# Redesigning a minibinder against a HicB-like antitoxin

The binder covered one face of a target helix and the loops beside it. Leucine, tryptophan and tyrosine side chains gave this surface a nonpolar patch, bordered by glutamates at the end of the helix and by a glutamine and a cysteine on a separate loop. The target was the HicB-like antitoxin of toxin-antitoxin system domain-containing protein from Enterocloster bolteae.

Target sequence: MTFTYPAVFTPHKNDKGYHVTFPDLQCCEADGPDLEDAVEHAREAAYNWLYLEIEEKTFEFPPQTHMEDIRLEEGEFLKHIMVTVKLLPDND

Starting binder, 77 residues: SSEAIIEELMALYDGDAEFQRRGREILALIEAGDPELIREIRERIPLLMRYWRRNVADDEAEEIEVRRLFLALLAAQ

Structure prediction before any mutation:
């Protein structure tokens, strides 16, 4: 199954790299020393979040918040993060 | 470290024998340090959280903190 969620990218104080949060995925965070790494780490974090959720709650996935409804602080921006999760042995 | 995270979870629930047994199995797999075991470790982590949710969990505040620990454990693999 493929999932897409908006992610908030917050620049580090030194302007090198980003901290990443997901409005729709509680406790899902990532960090990278540049944009490319931050995006890849965010994808990995979202994958782990969804993987854990699939195994526990039997397919209740958070709805995606529209980007226009997400409030950003100065310097922050949004990217959609797309993740593909294989459904594992239970019947998924 | 992966070991520290699973040991913290086990310490929180030292009164539940089944949680301890499953936690020790995960810890043993981590301590083996074999890259070929990473998939099995990753598969056991959600199953331990499912056991916890069904048999141990008592409130939402606890669930948030436990989820944070399980996510950290997965990320460490």
């Amino acid at each position: 199954m493929t999932f897409t969620y908006p992610a908030v990218f917050t620049p580090h104080k030194n302007d090198k790299g980003y901290h990443v949060t997901f409005p729709d995925l509680q406790c899902c965070e990532a960090d990278g020393p540049d944009l490319e790494d931050a995006v890849e780490h965010a994808r990995e974090a979202a994958y782990n979040w969804l993987y854990l959720e699939i195994e526990e709650k039997t397919f209740e996935f958070p709805p995606q918040t529209h980007m226009e409804d997400i409030r950003l602080e100065e310097g922050e921006f949004l990217k959609h993060i797309m993740v593909t999760v294989k459904l594992l042995p239970d019947n998924d | 470290s992966s070991e520290a995270i699973i040991e913290e979870l086990m310490a929180l629930y030292d009164g539940d024998a089944e949680f301890q047994r499953r936690g020790r199995e995960i810890l043993a797999l981590i301590e083996a340090g074999d890259p070929e075991l990473i998939r099995e470790i990753r598969e056991r982590i959600p199953l331990l959280m499912r056991y916890w949710r069904r048999n141990v969990a008592d409130d939402e505040a606890e669930e948030i903190e436990v989820r944070r620990l399980f996510l950290a454990l997965l990320a460490a693999q």

The binder met the target through helices 3 and 4. In each round, a script chose changes to the binder and applied them to the best design so far, which also served as the comparison. All structures and effects on binding described here were computed, not measured in a laboratory.

## Round 1: E63Y + R67A + L71F

Binder Glu63 had grazed target Lys57. Arg67 had formed a salt bridge with target Glu53, close to the like charge of that lysine, and Leu71 had rested against target Cys27, Trp49 and Leu52.

The variant was predicted to bind far worse and was dropped. It could not be placed reliably on the target. Loss of the salt bridge or crowding by the larger phenylalanine could each have been responsible.

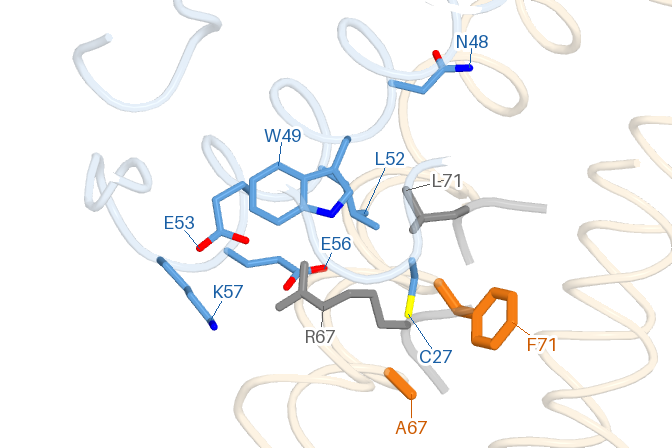
L71F and R67A overlaid on the earlier pose near target Cys27, Trp49, Leu52 and Glu53, with old side chains gray, new ones orange and target residues blue. Each close-up shows one of several predicted models, with close polar atoms joined by dashes; the text follows the consensus of the predictions, so the two can differ.

## Round 2: R50Y + L74N

Binder Arg50 had made salt bridges with target Glu55 and Asp90 and hydrogen-bonded to that glutamate's backbone. Leu74 had lain against target Asn48, Tyr51 and Leu52.

The predicted effect was strongly negative, so the starting design stayed. No dependable pose emerged. Tyrosine removed a charge facing acidic residues, while asparagine put a polar amide against a largely nonpolar surface, and either may have been costly.

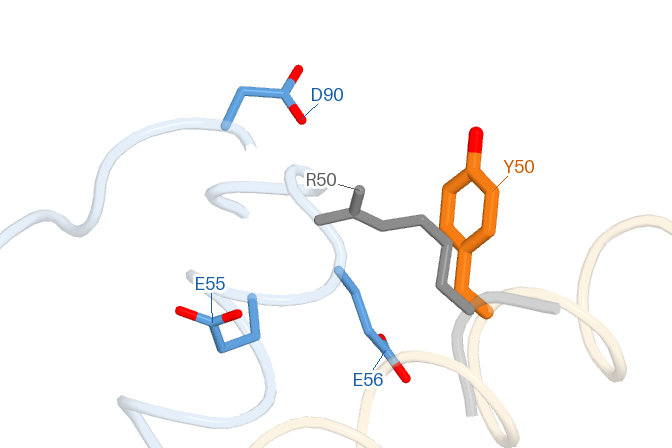
R50Y with target Glu55, Glu56 and Asp90.

## Round 3: M49Y + R50K + R54E

On binder helix 3, Met49 had touched target Leu52 and Glu56, Arg50 had paired with target Glu55 and Asp90, and Arg54 had lacked a lasting contact.

This design was far superior by the score, and all three changes were carried forward. Tyr49 lay against target Leu52 and Glu53 and hydrogen-bonded to the latter. Lys50 rested on target Glu55 without the former salt bridges, Glu54 brushed target Lys57, and binder Arg67 gained a hydrogen bond to target Gln26. Tyrosine plausibly suited this border, offering a ring to the leucine and a hydroxyl to the carboxylate, although its share of the gain was not isolated.

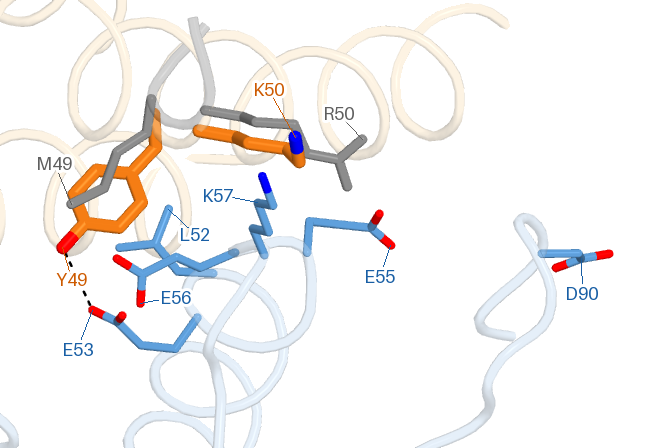
R50K and M49Y with target Leu52, Glu53, Glu55, Glu56 and Asp90.

## Round 4: M10F + K50H + W52G

Binder Lys50 had leaned on target Glu55. Neither Met10 in helix 1 nor Trp52 in helix 3 had touched the target consistently.

The variant was predicted to bind better and became the best design so far. His50 hydrogen-bonded to the backbone of target Leu52 and sat against target Glu53 and Glu55, while Phe10 and Gly52 made no lasting contact. Binder Arg53 lost its salt bridge to target Glu56, and Arg68 eased away from target Cys27. Histidine may have fitted the end of the target helix more closely than flexible lysine, but the other changes could have acted through the binder's fold.

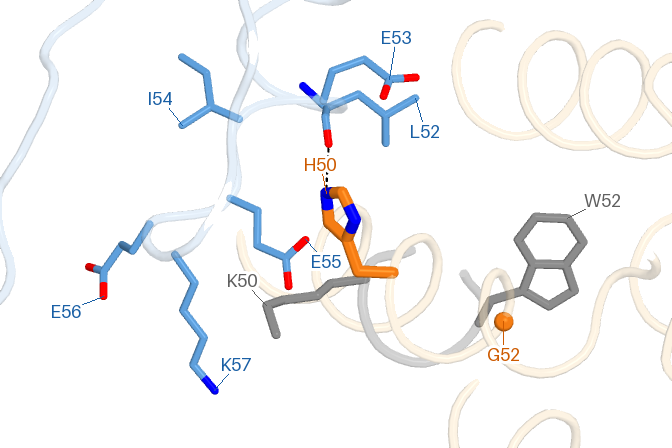
K50H and W52G beside the target stretch from Leu52 to Lys57.

## Round 5: Y49I + R67Y

Binder Tyr49 had covered target Leu52 and hydrogen-bonded to target Glu53. Arg67 had formed a salt bridge with the same glutamate, hydrogen-bonded to target Gln26 and touched target Cys27.

By the score, the pair was far inferior and was discarded. Its placement was uncertain. Isoleucine has no side-chain hydrogen bond donor and tyrosine no positive charge, so the hold on target Glu53 probably suffered from both sides.

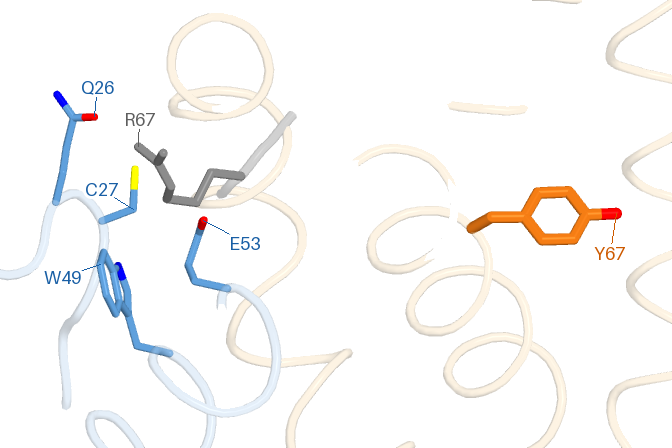
R67Y superposed on the earlier pose, with target Gln26, Cys27, Trp49 and Glu53.

## Round 6: Y49H + R68E + F70Y

Binder Tyr49 had engaged target Leu52 and Glu53. On helix 4, Arg68 had only skimmed target Cys27, and Phe70 had pressed on target Leu52.

Predicted binding was far worse, and the changes were not kept. There was no trustworthy pose to inspect. Histidine may have lacked the reach of Tyr49, the added acid may have been repelled by the acidic site, or the new hydroxyl at position 70 may have been awkward beside leucine.

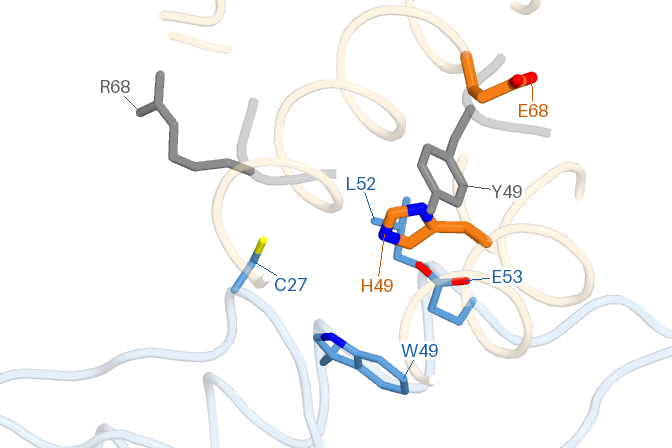
Y49H and R68E overlaid on the earlier pose, with target Cys27, Trp49, Leu52 and Glu53.

## Round 7: R42A + I64H + R67G

Binder Arg42 had hydrogen-bonded to target Asn48 and made a backbone hydrogen bond with target Tyr51. Ile64 and Arg67 had both met target Gln26 and Cys27, with the arginine also reaching target Glu53.

The changes had a large negative predicted effect and were set aside. The complex was too uncertain to assign contacts. Removing both arginine side chains probably cost polar links, and glycine may also have loosened helix 4.

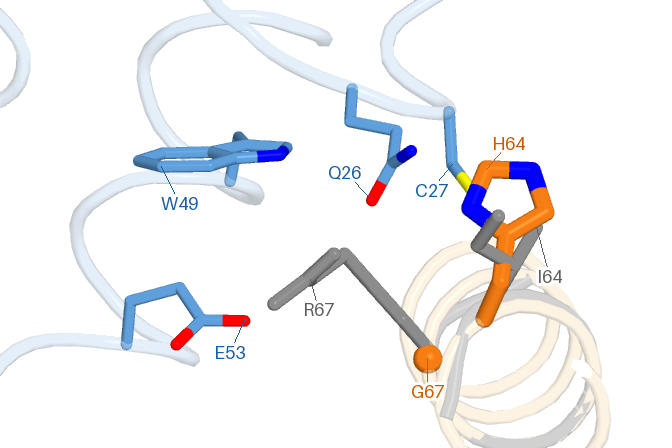
R67G and I64H on the earlier pose, with target Gln26, Cys27, Trp49 and Glu53.

## Round 8: P46Y + L71S

Binder Pro46 had nestled against target Tyr51 and Leu52, and Leu71 against target Cys27, Trp49 and Leu52.

This variant was predicted to bind far worse, leaving the best design so far in place. No reliable arrangement was found. Tyrosine may have been too bulky for the proline's space, and serine too small and polar to cover the nonpolar patch.

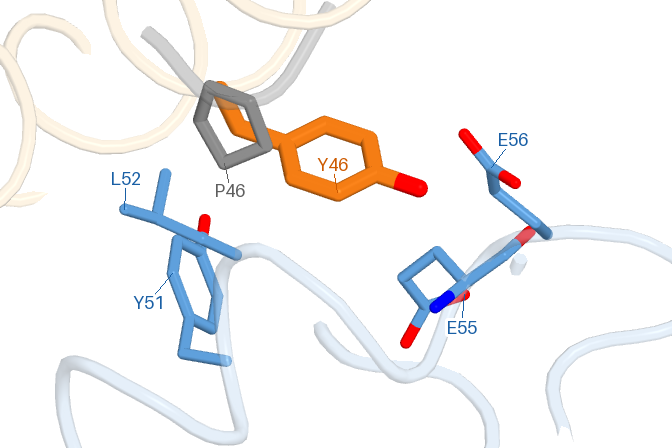
P46Y with target Tyr51, Leu52, Glu55 and Glu56.

## Round 9: R42L + P46E + R67E

Binder Arg42 had hydrogen-bonded with target Asn48 and Tyr51, Pro46 had sat on target Tyr51 and Leu52, and Arg67 had spanned target Gln26, Cys27 and Glu53.

The result was far inferior by the score and was rejected. With no credible pose, the cause could only be inferred. Reversing the charge at position 67 would set an acid against target Glu53, while glutamate at position 46 would bring a charge onto nonpolar surface.

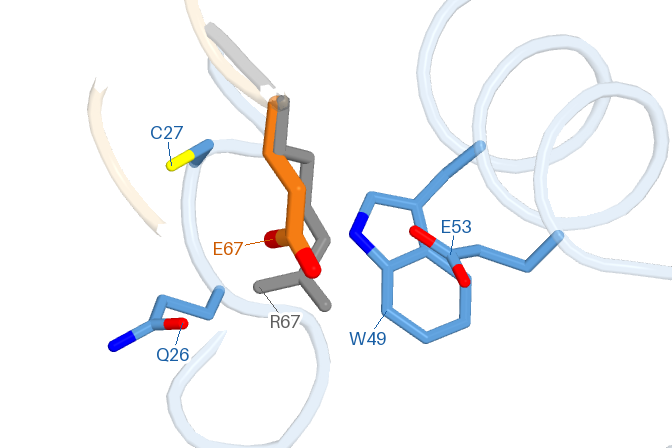
R67E laid over the earlier pose, with target Gln26, Cys27, Trp49 and Glu53.

## Round 10: E43R + F70H

Binder Glu43 in helix 3 had made glancing contact with target Tyr51, and Phe70 in helix 4 had rested on target Leu52.

The predicted effect was about neutral, and the changes were not adopted. Arg43 still only grazed the tyrosine, and His70 kept the contact with the leucine. Position 43 seemed peripheral enough to accept a charge reversal, and histidine's flat ring apparently stood in for that of phenylalanine.

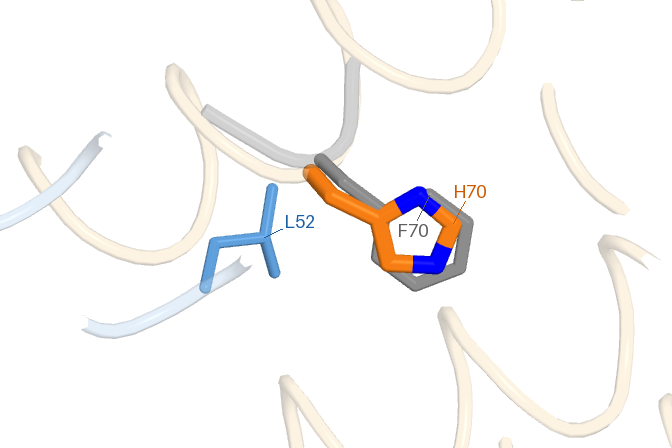
F70H with target Leu52.

## Round 11: R42Q + P46S + R68I

Binder Arg42 had formed hydrogen bonds with target Asn48 and Tyr51, Pro46 had lain on target Tyr51 and Leu52, and Arg68 had brushed target Cys27.

Binding was predicted to be far worse, so the round 4 design remained. The variant had no well-defined position on the target. Glutamine may have fallen short of arginine's reach, and serine may have been a poor substitute for proline's nonpolar ring.

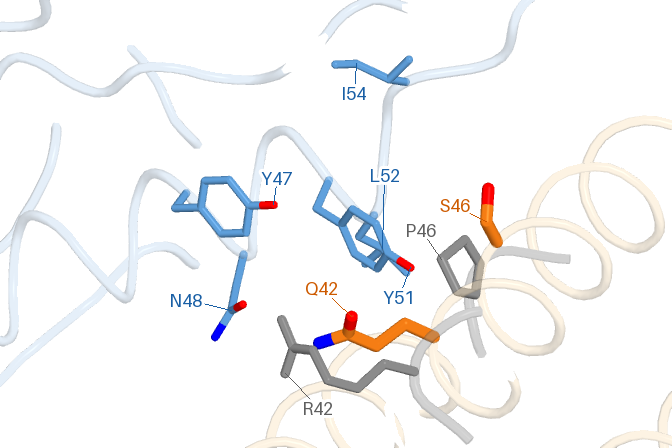
R42Q and P46S superposed on the earlier pose, with target Tyr47, Asn48, Tyr51 and Leu52.

## Round 12: L71V + A75Q

On binder helix 4, Leu71 had reached across target Cys27, Trp49 and Leu52, while Ala75 had lightly touched target Asn48.

The predicted effect was strongly negative, and the pair was dropped. Val71 retained only target Trp49, and Gln75 just reached target Ala45 and Asn48. Binder His50 gained contact with target Glu56, and Arg67 with target Trp49, evidently without compensating. The shorter valine probably left the nonpolar patch underfilled, though a cost from glutamine could not be excluded.

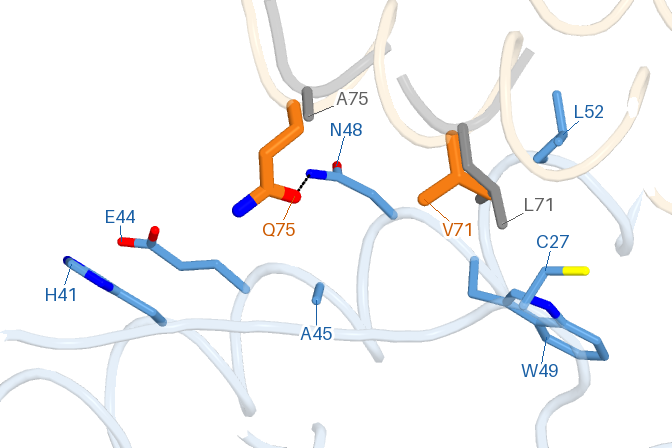
L71V and A75Q with target Cys27, Ala45, Asn48, Trp49 and Leu52.

## Round 13: R42K + R53F + R68N

Of these binder arginines, Arg42 had hydrogen-bonded with target Asn48 and Tyr51, Arg53 had formed a salt bridge with target Glu53, and Arg68 had skimmed target Cys27.

The variant proved far inferior by the score and went no further. Its docking was unresolved. Phenylalanine could not have kept the salt bridge, and lysine, despite preserving the charge, may not have reproduced arginine's hydrogen bonding.

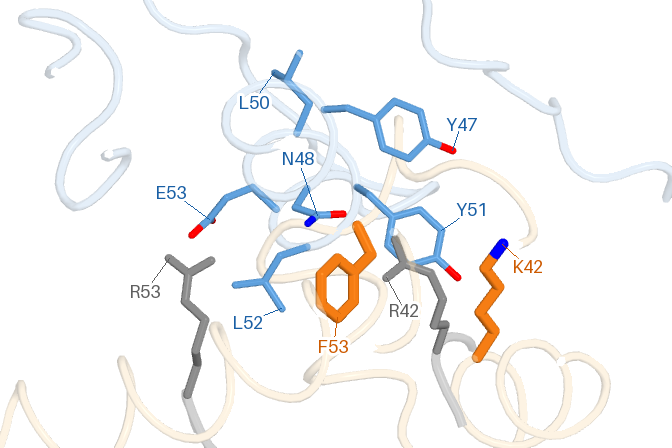
R42K and R53F on the earlier pose, with target Asn48, Tyr51, Leu52 and Glu53.

## Round 14: E43Y + R68L

Binder Glu43 had lightly touched target Tyr51, as Arg68 had target Cys27.

The pair was predicted to bind far worse and was not retained. No convincing pose resulted, and the faint original contacts did not explain so large a loss. Arg68 may have contributed through its charge or by supporting the binder's own structure, but tyrosine at position 43 could equally have interfered.

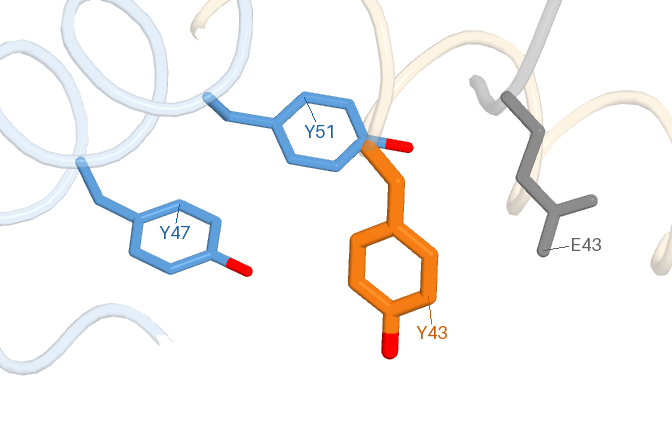
E43Y overlaid on the earlier pose, with target Tyr47 and Tyr51.

## Round 15: R67Q + R68Y

Binder Arg67 had linked target Gln26 and Cys27 in the loop with target Glu53 in the helix. Its neighbor Arg68 had just reached the same cysteine.

The predicted effect was large and negative, so the best design so far stood. New contacts could not be read with confidence. Glutamine can form hydrogen bonds but is shorter and uncharged, which suggested a need for length or charge here, although the change at position 68 clouded that reading.

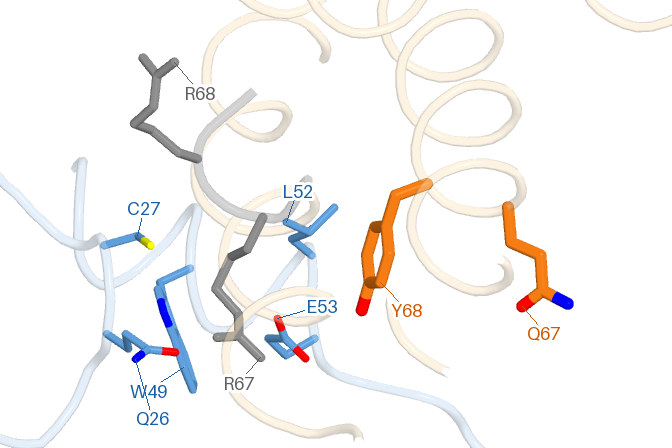
R67Q and R68Y laid over the earlier pose, with target Gln26, Cys27, Trp49 and Glu53.

## Round 16: R53V + R67L + L74F

Binder Arg53 and Arg67 had each formed a salt bridge with target Glu53, and Leu74 had rested against target Asn48 and Tyr51.

Far inferior by the score, this variant was discarded. It lacked a dependable pose. The nonpolar replacements probably left the glutamate without its charged partners, and phenylalanine may have been too large at position 74.

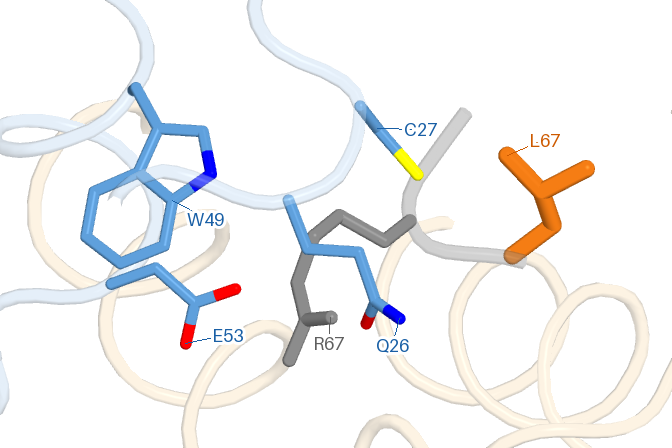
R67L superposed on the earlier pose, with target Gln26, Cys27, Trp49 and Glu53.

## Round 17: E3V + I5N

Binder Glu3 and Ile5, near the start of helix 1, had made no persistent contact with the target.

The variant was predicted to bind better, and both changes were kept. Val3 and Asn5 made no persistent contact either, so the interface offered no direct explanation. An indirect effect on the modelled fold was possible.

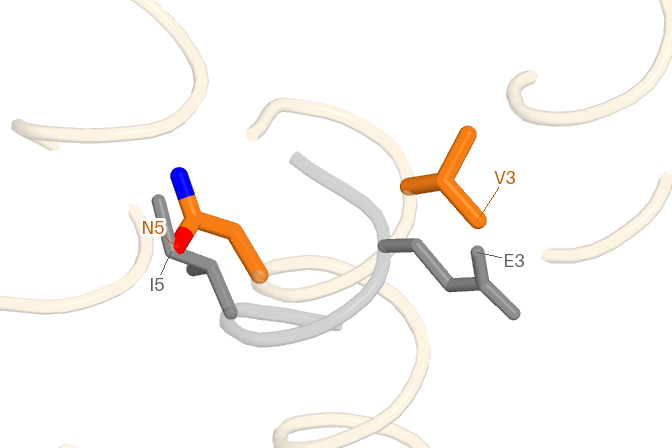
E3V and I5N, with no target residue near enough to be drawn.

## The resulting design

The round 17 design was the best overall and was predicted to bind far better than the start, with a confidently modelled interface. It carried E3V + I5N + M10F + M49Y + R50H + W52G + R54E.

Final sequence: SSVANIEELFALYDGDAEFQRRGREILALIEAGDPELIREIRERIPLLYHYGRENVADDEAEEIEVRRLFLALLAAQ

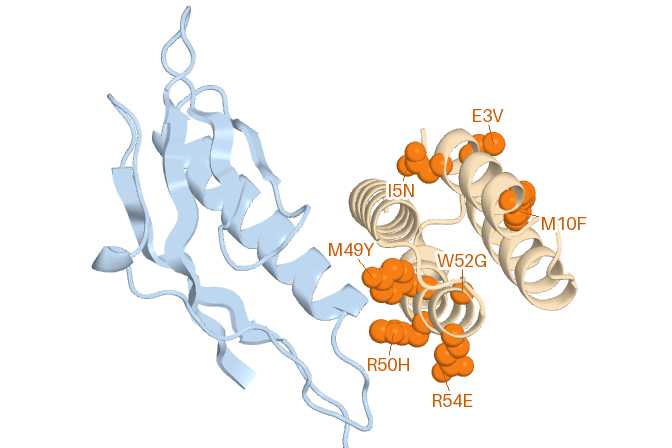
The whole final complex, with the target pale blue, the binder pale orange and side chains that differ from the start as orange spheres.

## What the target wants from a binder

The predictions favored closely fitted nonpolar side chains over target Trp49, Tyr51 and Leu52: a compact proline at binder position 46, leucines at 71 and 74, and a ring at 70, where phenylalanine and histidine both appeared acceptable.

Around that patch, they favored hydrogen bond donors and positive charge. Binder Tyr49, Arg53 and Arg67 converged on target Glu53, with Arg67 also reaching target Gln26. In the final model, binder His50 hydrogen-bonded to target Glu55 and to the backbone of target Leu52 and Glu53, while binder Arg42 held target Asn48 and Tyr51.

Changes always came in groups, so individual preferences remained inferences. Still, every variant that replaced binder Arg42, Pro46, Tyr49, Arg53, Arg67, Leu71 or Leu74 was predicted to bind far worse, as was every one that replaced the peripheral Arg68. The predictions argued against removing those arginines, taking partners away from target Glu53, or making the side chains at binder positions 46, 71 and 74 bulkier, smaller or more polar.